# Reading a nanobody's interface with ICEBs1 excisionase

## The surface being covered

The target is ICEBs1 excisionase from *Oceanobacillus oncorhynchi*, a small protein of a family that helps a mobile genetic element leave its host chromosome. The binder is a nanobody, and it covers a face built mostly from the target's helices. Greasy side chains form the middle of that face, with a lysine, a histidine and some acidic residues around them. A good partner therefore has to bury grease while satisfying polar groups at the rim.

Structures and outcomes here are all computed; no experiment has tested any of them.

Target sequence: MTNSKEFLDRDDVMQILDCSRNKAYTIIRDLNKEMEDEGYYVVQGKVNRKKFEDKFVYHGSKAKLETV

Starting nanobody: QVQLQESGGGLVQPGGSLRLSCSASGSTSGIYLMGWYRQALGKQRELVANIFITGIAFYIDSVKGRFTISRDNAKNMVYLQMNSLKPEDTAVYFCNASQLVDEDSIGIEDYWGQGTQVTVSS

Co-folded model of the target and the binder:
């Protein structure tokens, strides 16, 4: 129950990031717009957990070598 | 903005242990994630472990069971306990912090420390 959710709701996002309700809403809205632009379906009021992790944990392409 | 200072690197034998520390100072409000990346000579920087301000941690497979990330929110510190070190763990280890900015858009600022060398050899 605690860590296998495929989708995160606003409260989940608030608890994970320790952020405001408005910030969590903005995050879900913007990530779902990205998902829709990529041709994926979205669930209203929730964000795909893998998409969320890619954005906030892995920062998209953070594996790329950074130039000094 | 945010300054990160690493410590705890060094030279150890295979099987040894090191504990890395990282302090965050400056405008630290909104930091939601801190973690460790490493870069071996000739390789790309790779994630090692991250921890959310709430205590949820992530590890890459090659360090699970050997490395433990933890944080002290009151001191703005993050730690990486590295046990059972192997030669392939040799790298410069960088502290990273990710900060939420802007209320009305997704805004993330990333900060990096200068790196601390970890060398595992006989």
């Amino acid at each position: 129950m605690t860590n296998s959710k495929e989708f995160l709701d606003r409260d989940d996002v608030m608890q994970i990031l320790d952020c405001s309700r408005n910030k969590a809403y903005t995050i879900i809205r913007d990530l779902n717009k990205e998902m829709e632009d990529e041709g994926y379906y979205v669930v209203q009021g929730k964000v795909n957990r893998k998409k969320f992790e890619d954005k906030f944990v892995y920062h998209g392409s953070k594996a790329k070598l950074e130039t000094v | 903005q945010v300054q990160l200072q690493e410590s705890g690197g060094g030279l150890v034998q295979p099987g040894g242990s090191l504990r890395l520390s990282c302090s965050a100072s400056g405008s630290t409000s909104g930091i939601y994630l801190m973690g460790w990346y490493r870069q071996a000579l000739g390789k790309q920087r790779e994630l090692v472990a991250n921890i959310f301000i709430t205590g949820i941690a992530f590890y890459i497979d090659s360090v699970k069971g050997r490395f433990t990330i933890s944080r002290d929110n009151a001191k703005n510190m993050v730690y990486l306990q590295m046990n059972s070190l192997k030669p392939e763990d040799t790298a410069v280890y960088f502290c990273n912090a990710s900060q939420l900015v802007d209320e009305d858009s997704i805004g993330i600022e990333d900060y990096w420390g200068q790196g601390t060398q970890v060398t595992v050899s006989s």

Residues are numbered sequentially along each chain as shown. In the starting model, the nanobody's first and second CDR loops lie over the target's Ile16, Leu17, Phe56 and Val57. The third reaches Lys23, His59 and the helix around Ile27 and Asp30. Each design below changes the current lead, which at first is the starting nanobody. Try to answer each question before reading on.

## The first loop and the greasy center

On the binder, Tyr32 lies against the target's Leu17 and Phe56, and its side chain hydrogen-bonds to the backbone of Phe56 and to His59. Ser105 bonds to Lys23 through its own backbone, and Ile108 rests on Phe56. If you have time, could you check whether Y32S, S105K and I108L together give the target a stronger partner than the current lead?

No, a weaker one is predicted, so the lead stays as it was. The model cannot place the three new side chains reliably, so their contacts can't be read. Serine lacks tyrosine's broad ring, which may cost cover over Phe56, but the three substitutions came together and none can be singled out.

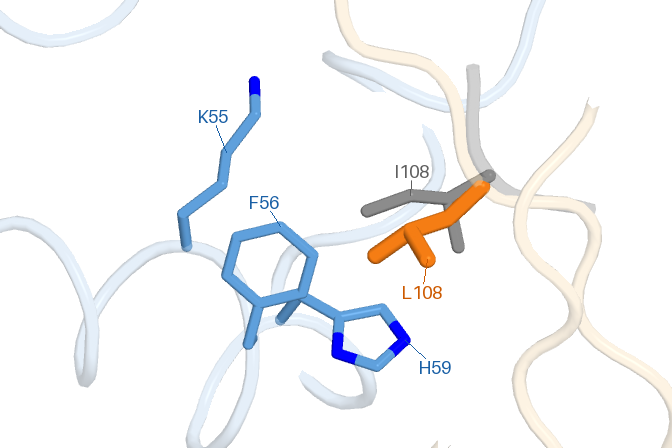
Close-up of I108L near the target's Lys55, Phe56 and His59, with the old side chain gray, the new one orange and the target blue. Only one of the repeated predictions is pictured each time, with dashes for its possible hydrogen bonds; the text counts only contacts that most of the models share.

Next door, the binder's Leu33 nestles against the target's Val57. What would you expect if L33Y were applied to the current lead?

Expect weaker binding, likely; Leu33 is kept. The position of Tyr33 is again too uncertain to list its contacts. One inference is that tyrosine, larger and more polar than leucine, is a poor match for the space beside Val57.

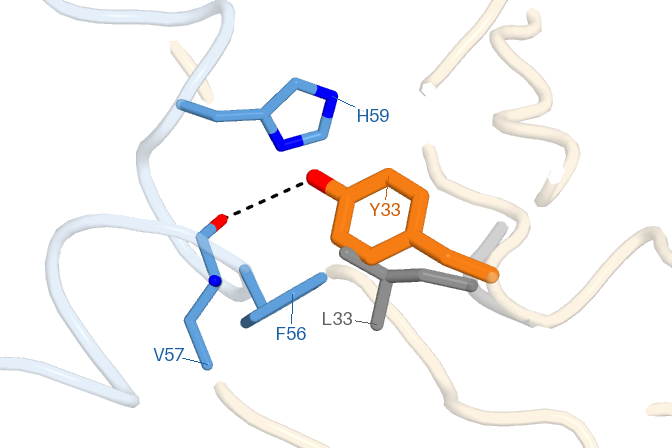
Close-up of L33Y near the target's Phe56, Val57 and His59.

## The tip of the third loop, near Lys23

Gly107, in the binder's third loop, only grazes the target's Lys23. Should the G107Q design be expected to bind the target worse than the current lead?

No, about the same is predicted, and the lead is unchanged. Gln107 makes no lasting contact with the target. With so little touching before or after, there was probably little to lose.

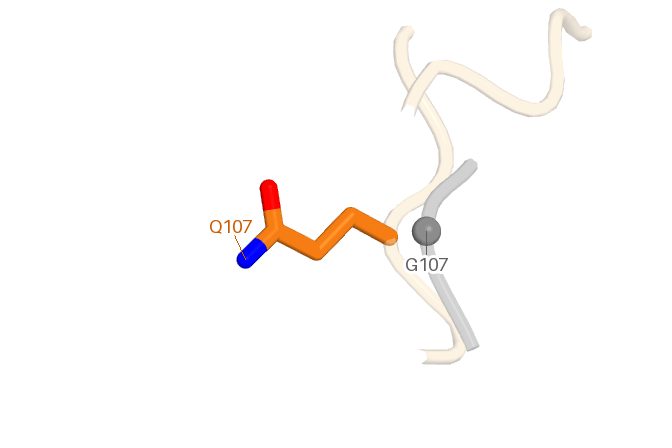
Close-up of G107Q, where no target residue is close enough to be drawn.

Glu103, in the same loop, hydrogen-bonds to the target's Ser20 and Asn22. Is E103T predicted to strengthen or weaken binding?

Neither; predicted binding stays about the same, and Glu103 remains in the lead. Thr103 loses both bonds and merely brushes Lys23, while the binder's Gln44 also lets go of the target's Leu65. The likely inference is that these polar bonds add little to the predicted binding.

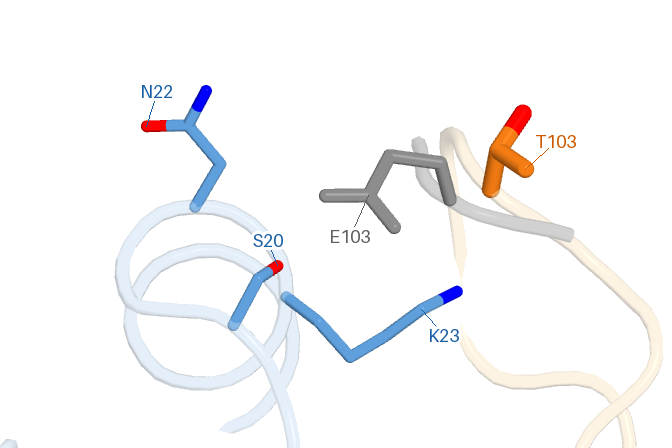
Close-up of E103T near the target's Ser20, Asn22 and Lys23.

Return to Gly107, still just grazing Lys23. Does G107D hurt the binder's binding?

No, it is predicted to help, and Asp107 is carried forward. Yet Asp107 itself has no steady contact with the target. Elsewhere, the binder's Arg45 replaces Gln44 against Leu65, Ile106 gains Thr26, and Asn50 loses its bond to the backbone of Val57. These mixed changes don't settle the matter. A negative charge in the neighborhood of positive Lys23 may help at a distance, which would fit uncharged glutamine bringing no gain here.

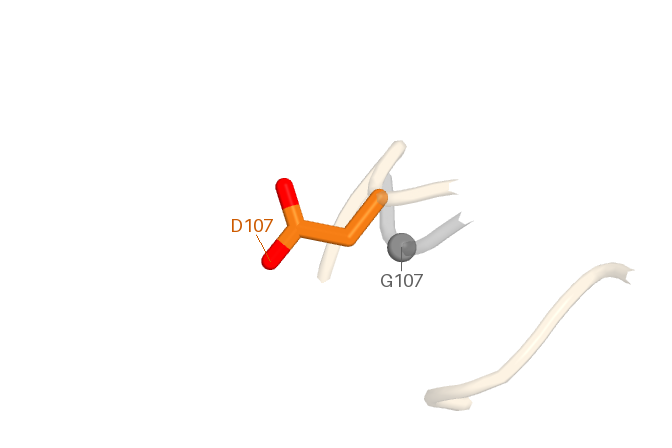
Close-up of G107D, where no target residue is close enough to be drawn.

## Along the third loop, from His59 to Asp30

The binder's Ser98 hydrogen-bonds to the target's His59. Is the S98A design worse at binding the target than the current lead?

No, it is predicted to be equivalent, and Ser98 stays. Ala98 just skims His59, and the binder's Leu100 comes away from Phe56. In exchange, Tyr37 and Trp112 reach Gly60, and Asn50 regains its bond to the backbone of Val57. Gains and losses may simply offset each other.

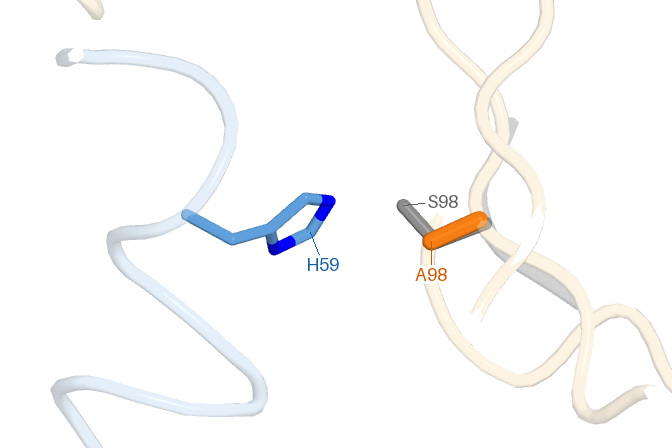
Close-up of S98A near the target's His59.

Leu100 of the binder sits over the target's Leu17, Lys23 and Phe56. Could you check whether L100W gives the target a stronger partner than the current lead?

Yes, a stronger partner is predicted, and Trp100 joins the lead. It covers the same three target residues, while the nanobody as a whole settles a little differently. Tyr37 now meets Gly60, Gln44 replaces Arg45 on Leu65, and Asn50 bonds to the backbone of Val57. Tryptophan's larger aromatic surface probably buries more of the greasy patch, though the shift may also contribute.

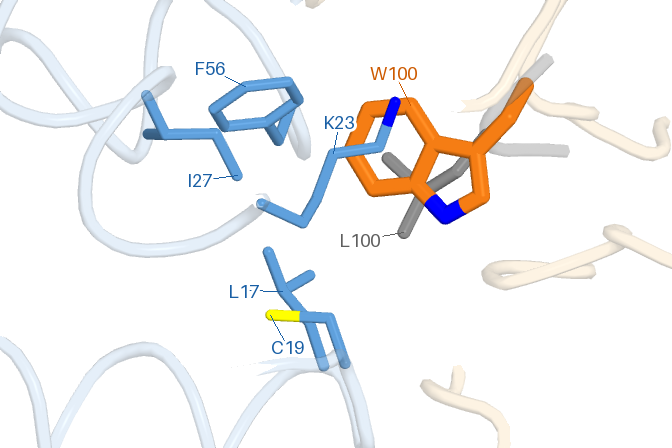
Close-up of L100W near the target's Leu17, Cys19, Lys23, Ile27 and Phe56.

Further along, the binder's Ile106 is lodged among the target's Thr26, Ile27, Asp30, Leu31 and Lys55. What would you expect from I106L?

Expect weaker binding, likely; Ile106 is retained. Leu106 still meets Thr26, Ile27 and Asp30 but loses Leu31 and Lys55. Tyr32's bond to the backbone of Phe56 goes too, as does Gln44's contact with Leu65. Leucine and isoleucine are equally large and greasy, so the difference probably lies in their shape.

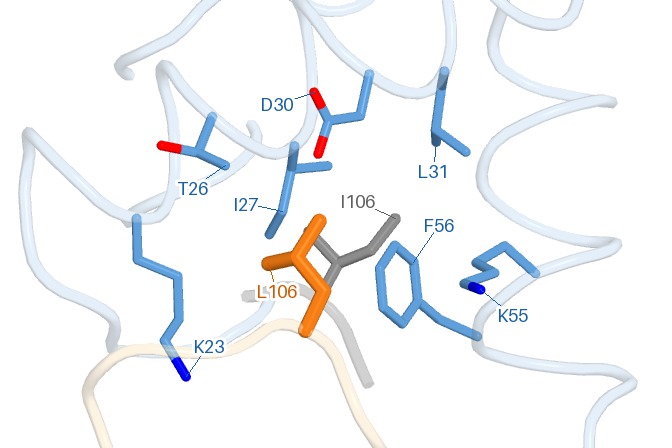
Close-up of I106L near the target's Lys23, Thr26, Ile27, Asp30, Leu31, Lys55 and Phe56.

Now keep that substitution and add two. In the lead, the binder's Ile53 grazes the target's Leu17 and Asp18, Asp104 grazes Lys23 and Thr26, and Ile106 sits as just described. Should the design with I53D, D104E and I106L bind worse than the current lead?

Yes, much worse, by prediction, and none of the three is adopted. Asp53 skims only Leu17, Glu104 has no steady contact, and Leu106 touches Lys23, Thr26, Ile27 and Asp30. Asp102 loses its backbone bond to Lys23, and Gln44 its hold on Leu65. I106L alone was already predicted to weaken binding. Asp53 may add repulsion near the target's acidic Asp18, but the shares can't be separated.

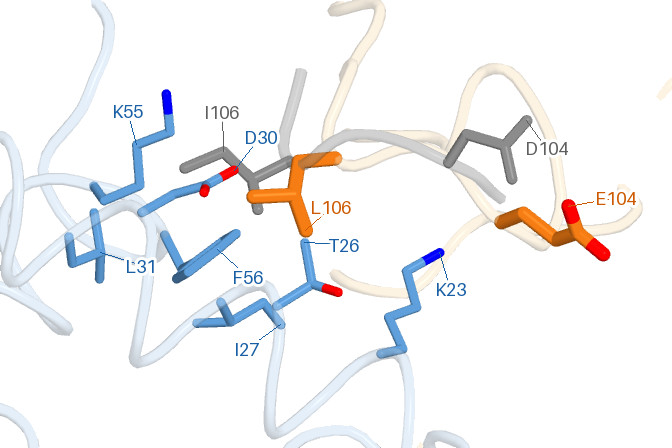
Close-up of I106L and D104E near the target's Lys23, Thr26, Ile27, Asp30, Leu31, Lys55 and Phe56.

## The second loop and its surroundings

The binder's Thr54 hydrogen-bonds to the backbone of the target's Ile16 and rests against Ile16 and Asp18. Is T54R predicted to strengthen or weaken binding?

Predicted to weaken it, so Thr54 stays. Arg54 forms a salt bridge with Asp18, bonds to the backbone of Gln15 and leans on both residues, while Ile53 also meets Asp18. What disappears is the contact with Ile16. The new charge pairing apparently doesn't repay that loss.

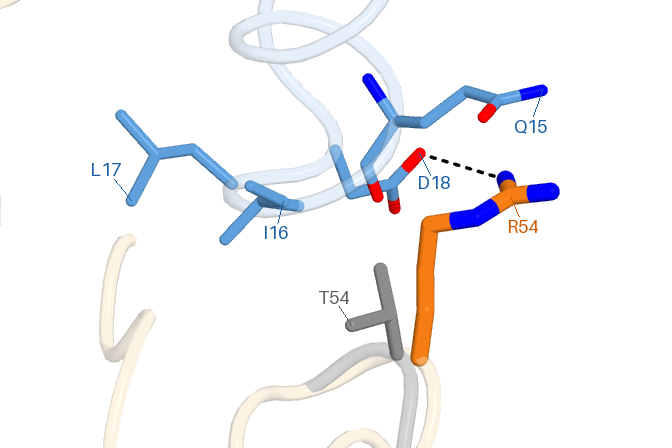
Close-up of T54R near the target's Gln15, Ile16, Leu17 and Asp18.

Ser98 still bonds to His59 in the lead. Does S98D hurt the binder's binding?

Yes, it is predicted to hurt, and Ser98 is kept. Asp98 holds on to His59 and adds a salt bridge to the target's Lys62, to which Asn96 and Tyr37 also turn. But Tyr37 leaves Gly60, Gln44 leaves Leu65, and Asp110 loses its bond to His59. A plausible inference is that a second acid beside His59 displaces Asp110.

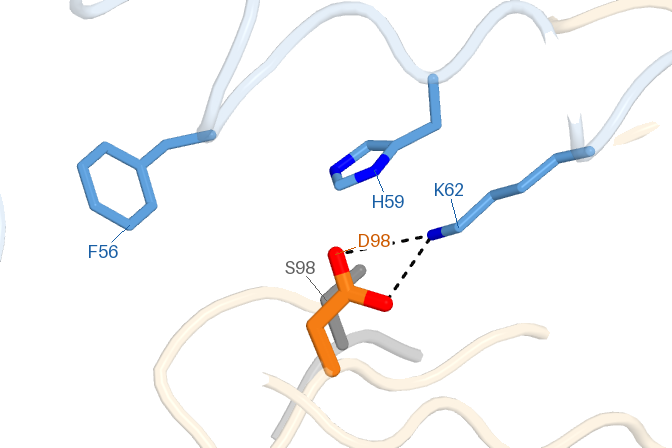
Close-up of S98D near the target's Phe56, His59 and Lys62.

Phe52 of the binder lies across the target's Ile16, Leu17 and Val57, while its Thr28 and Ala57 have no steady contact with the target. Is the design with T28I, F52L and A57T worse than the current lead?

No, it is predicted to be better, and all three substitutions are carried forward. Leu52 keeps only Ile16, and Ile28 and Thr57 still make no lasting contact. Leu33 now meets Val57, and Ile106 trades Lys55 for Phe56; Gln44 loses Leu65. Perhaps the smaller Leu52 leaves room for Leu33, but the contacts don't clearly explain the gain or show which substitution brings it.

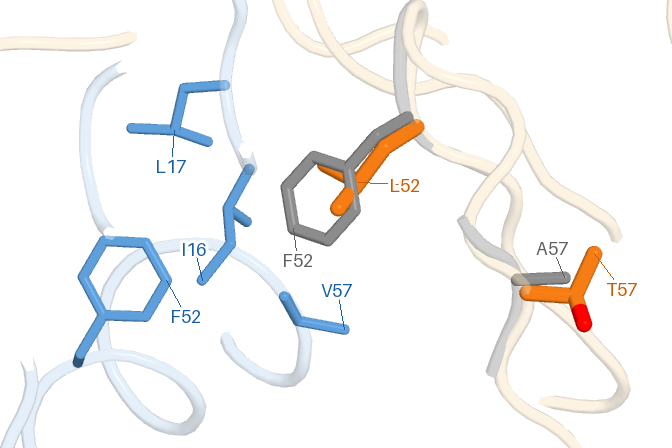
Close-up of F52L and A57T near the target's Ile16, Leu17, Phe52 and Val57.

## Across the three loops

In the current lead, the binder's Ile108 rests on the target's His59. Could you check whether I108T makes a stronger partner?

No, a weaker one is predicted, and Ile108 remains. Thr108 touches Phe56 instead of His59. Threonine is smaller and more polar than isoleucine, so it probably buries less greasy surface.

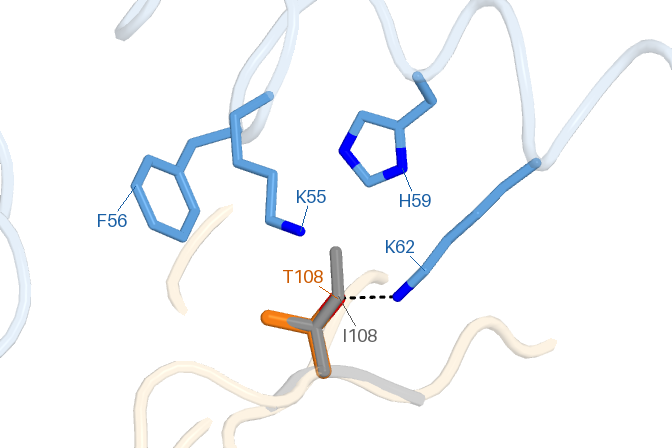
Close-up of I108T near the target's Lys55, Phe56, His59 and Lys62.

Glu103 now only brushes the target's Lys23. What would you expect from E103D?

Expect roughly unchanged binding; the lead keeps Glu103. Asp103 brushes Lys23 in the same way. The charge is preserved and the side chain is only slightly shorter, so little is likely to change.

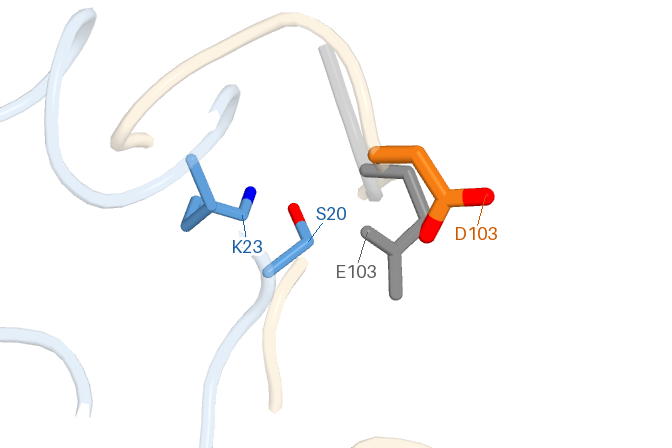
Close-up of E103D near the target's Ser20 and Lys23.

The binder's Phe58 lies on the target's Val57 and Tyr58, Ser105 bonds to Lys23 through its backbone, and Asp110 bonds to His59. Should F58G, S105R and D110I together bind worse than the current lead?

Yes, worse, according to the model, and none is adopted. Gly58 only skims Leu65, Arg105 keeps the backbone bond, and Ile110 rests on His59 without bonding to it. The nanobody shifts, Glu103 gains a backbone bond to Lys23, and Tyr37 loses Gly60. Glycine has no side chain to replace Phe58's ring, a likely cost, though the blame can't be divided.

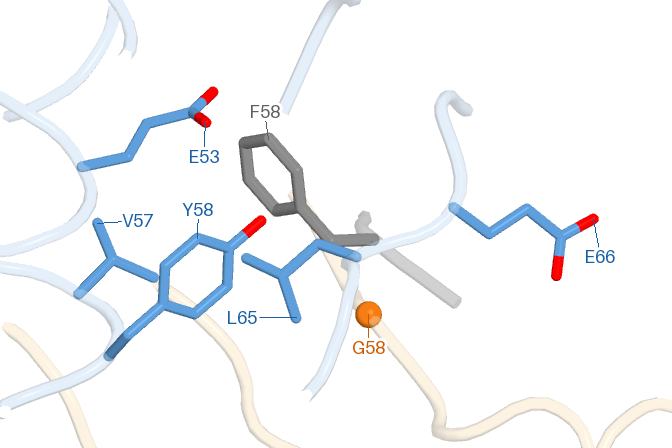
Close-up of F58G near the target's Glu53, Val57, Tyr58, Leu65 and Glu66.

Tyr32 now covers Leu17 and Phe56 and bonds to the backbone of Phe56. Is Y32Q predicted to strengthen or weaken binding?

Predicted to weaken it, so Tyr32 stays. Gln32 meets only Leu17, bonding to its backbone. Glu103 gains a backbone bond to Lys23, but Ile106 trades Phe56 for Lys55 and Phe58 leaves Tyr58. Losing the aromatic ring over Phe56 is the probable reason.

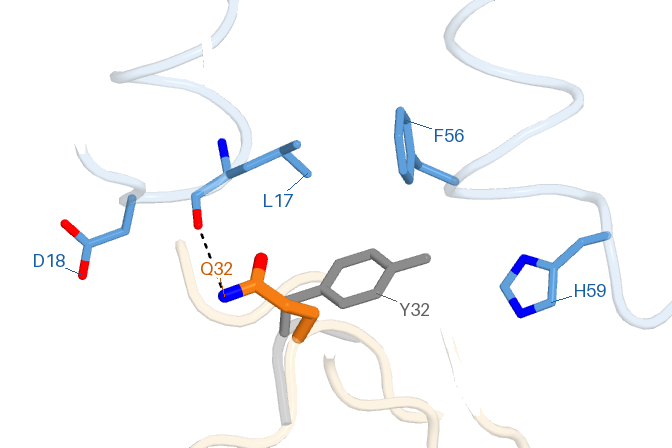
Close-up of Y32Q near the target's Leu17, Asp18, Phe56 and His59.

The binder's Asn50 bonds to the backbone of Val57, Leu52 touches Ile16, and Ser98 bonds to His59. Does the combination N50I, L52F and S98Y hurt binding?

Yes, the prediction is much weaker binding, and the lead stands. Ile50 only grazes Val57. Phe52 covers Ile16, Leu17 and Val57, and Tyr98 spreads over Phe56, Val57 and His59 while bonding to the backbone of His59. Even so, Thr54 loses Ile16, Phe58 loses Val57, and Asp110 loses His59. Isoleucine's side chain cannot form asparagine's hydrogen bond, which may matter, but no single substitution can be held responsible.

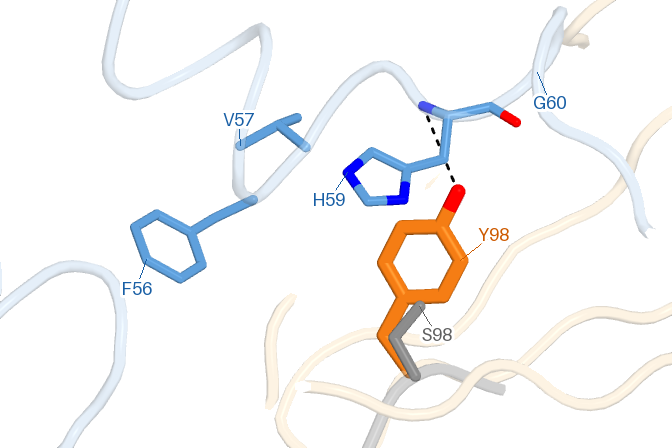
Close-up of S98Y near the target's Phe56, Val57, His59 and Gly60.

## What this target wants from a binder

The best design overall carries T28I, F52L, A57T, L100W and G107D, and is predicted to bind far better than the starting nanobody.

Final sequence: QVQLQESGGGLVQPGGSLRLSCSASGSISGIYLMGWYRQALGKQRELVANILITGITFYIDSVKGRFTISRDNAKNMVYLQMNSLKPEDTAVYFCNASQWVDEDSIDIEDYWGQGTQVTVSS

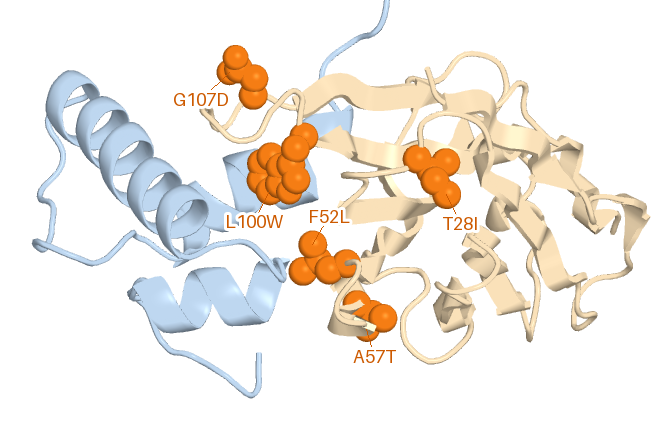
The whole final complex, with the target pale blue, the binder pale orange and the side chains that differ from the start shown as orange spheres.

The predictions favor a greasy core with modest polar contacts around it. Over Leu17 and Phe56 they favor aromatic rings: tyrosine at 32, where glutamine is predicted to do worse, and tryptophan at 100. Beside Val57, leucine at 33 is preferred to tyrosine. Isoleucine suits 106, where even leucine is predicted to be weaker, and 108, where threonine is.

At the rim, threonine at 54 keeps its hold on Ile16, which a salt bridge to Asp18 doesn't replace. Position 98 appears to want something small: serine and alanine are predicted to be equivalent, aspartate worse. Asn50, Phe58 and Asp110 make contacts that look worth keeping, although they were changed only in combinations. Position 103 is tolerant, and 107 favors aspartate, perhaps for its charge near Lys23. The benefit of Leu52 can't be separated from that of Ile28 and Thr57.

The predictions advise against trading greasy contact for a new charge or hydrogen bond, and against adding bulk beside Val57. An added contact is no guarantee of stronger predicted binding if its neighbors lose theirs.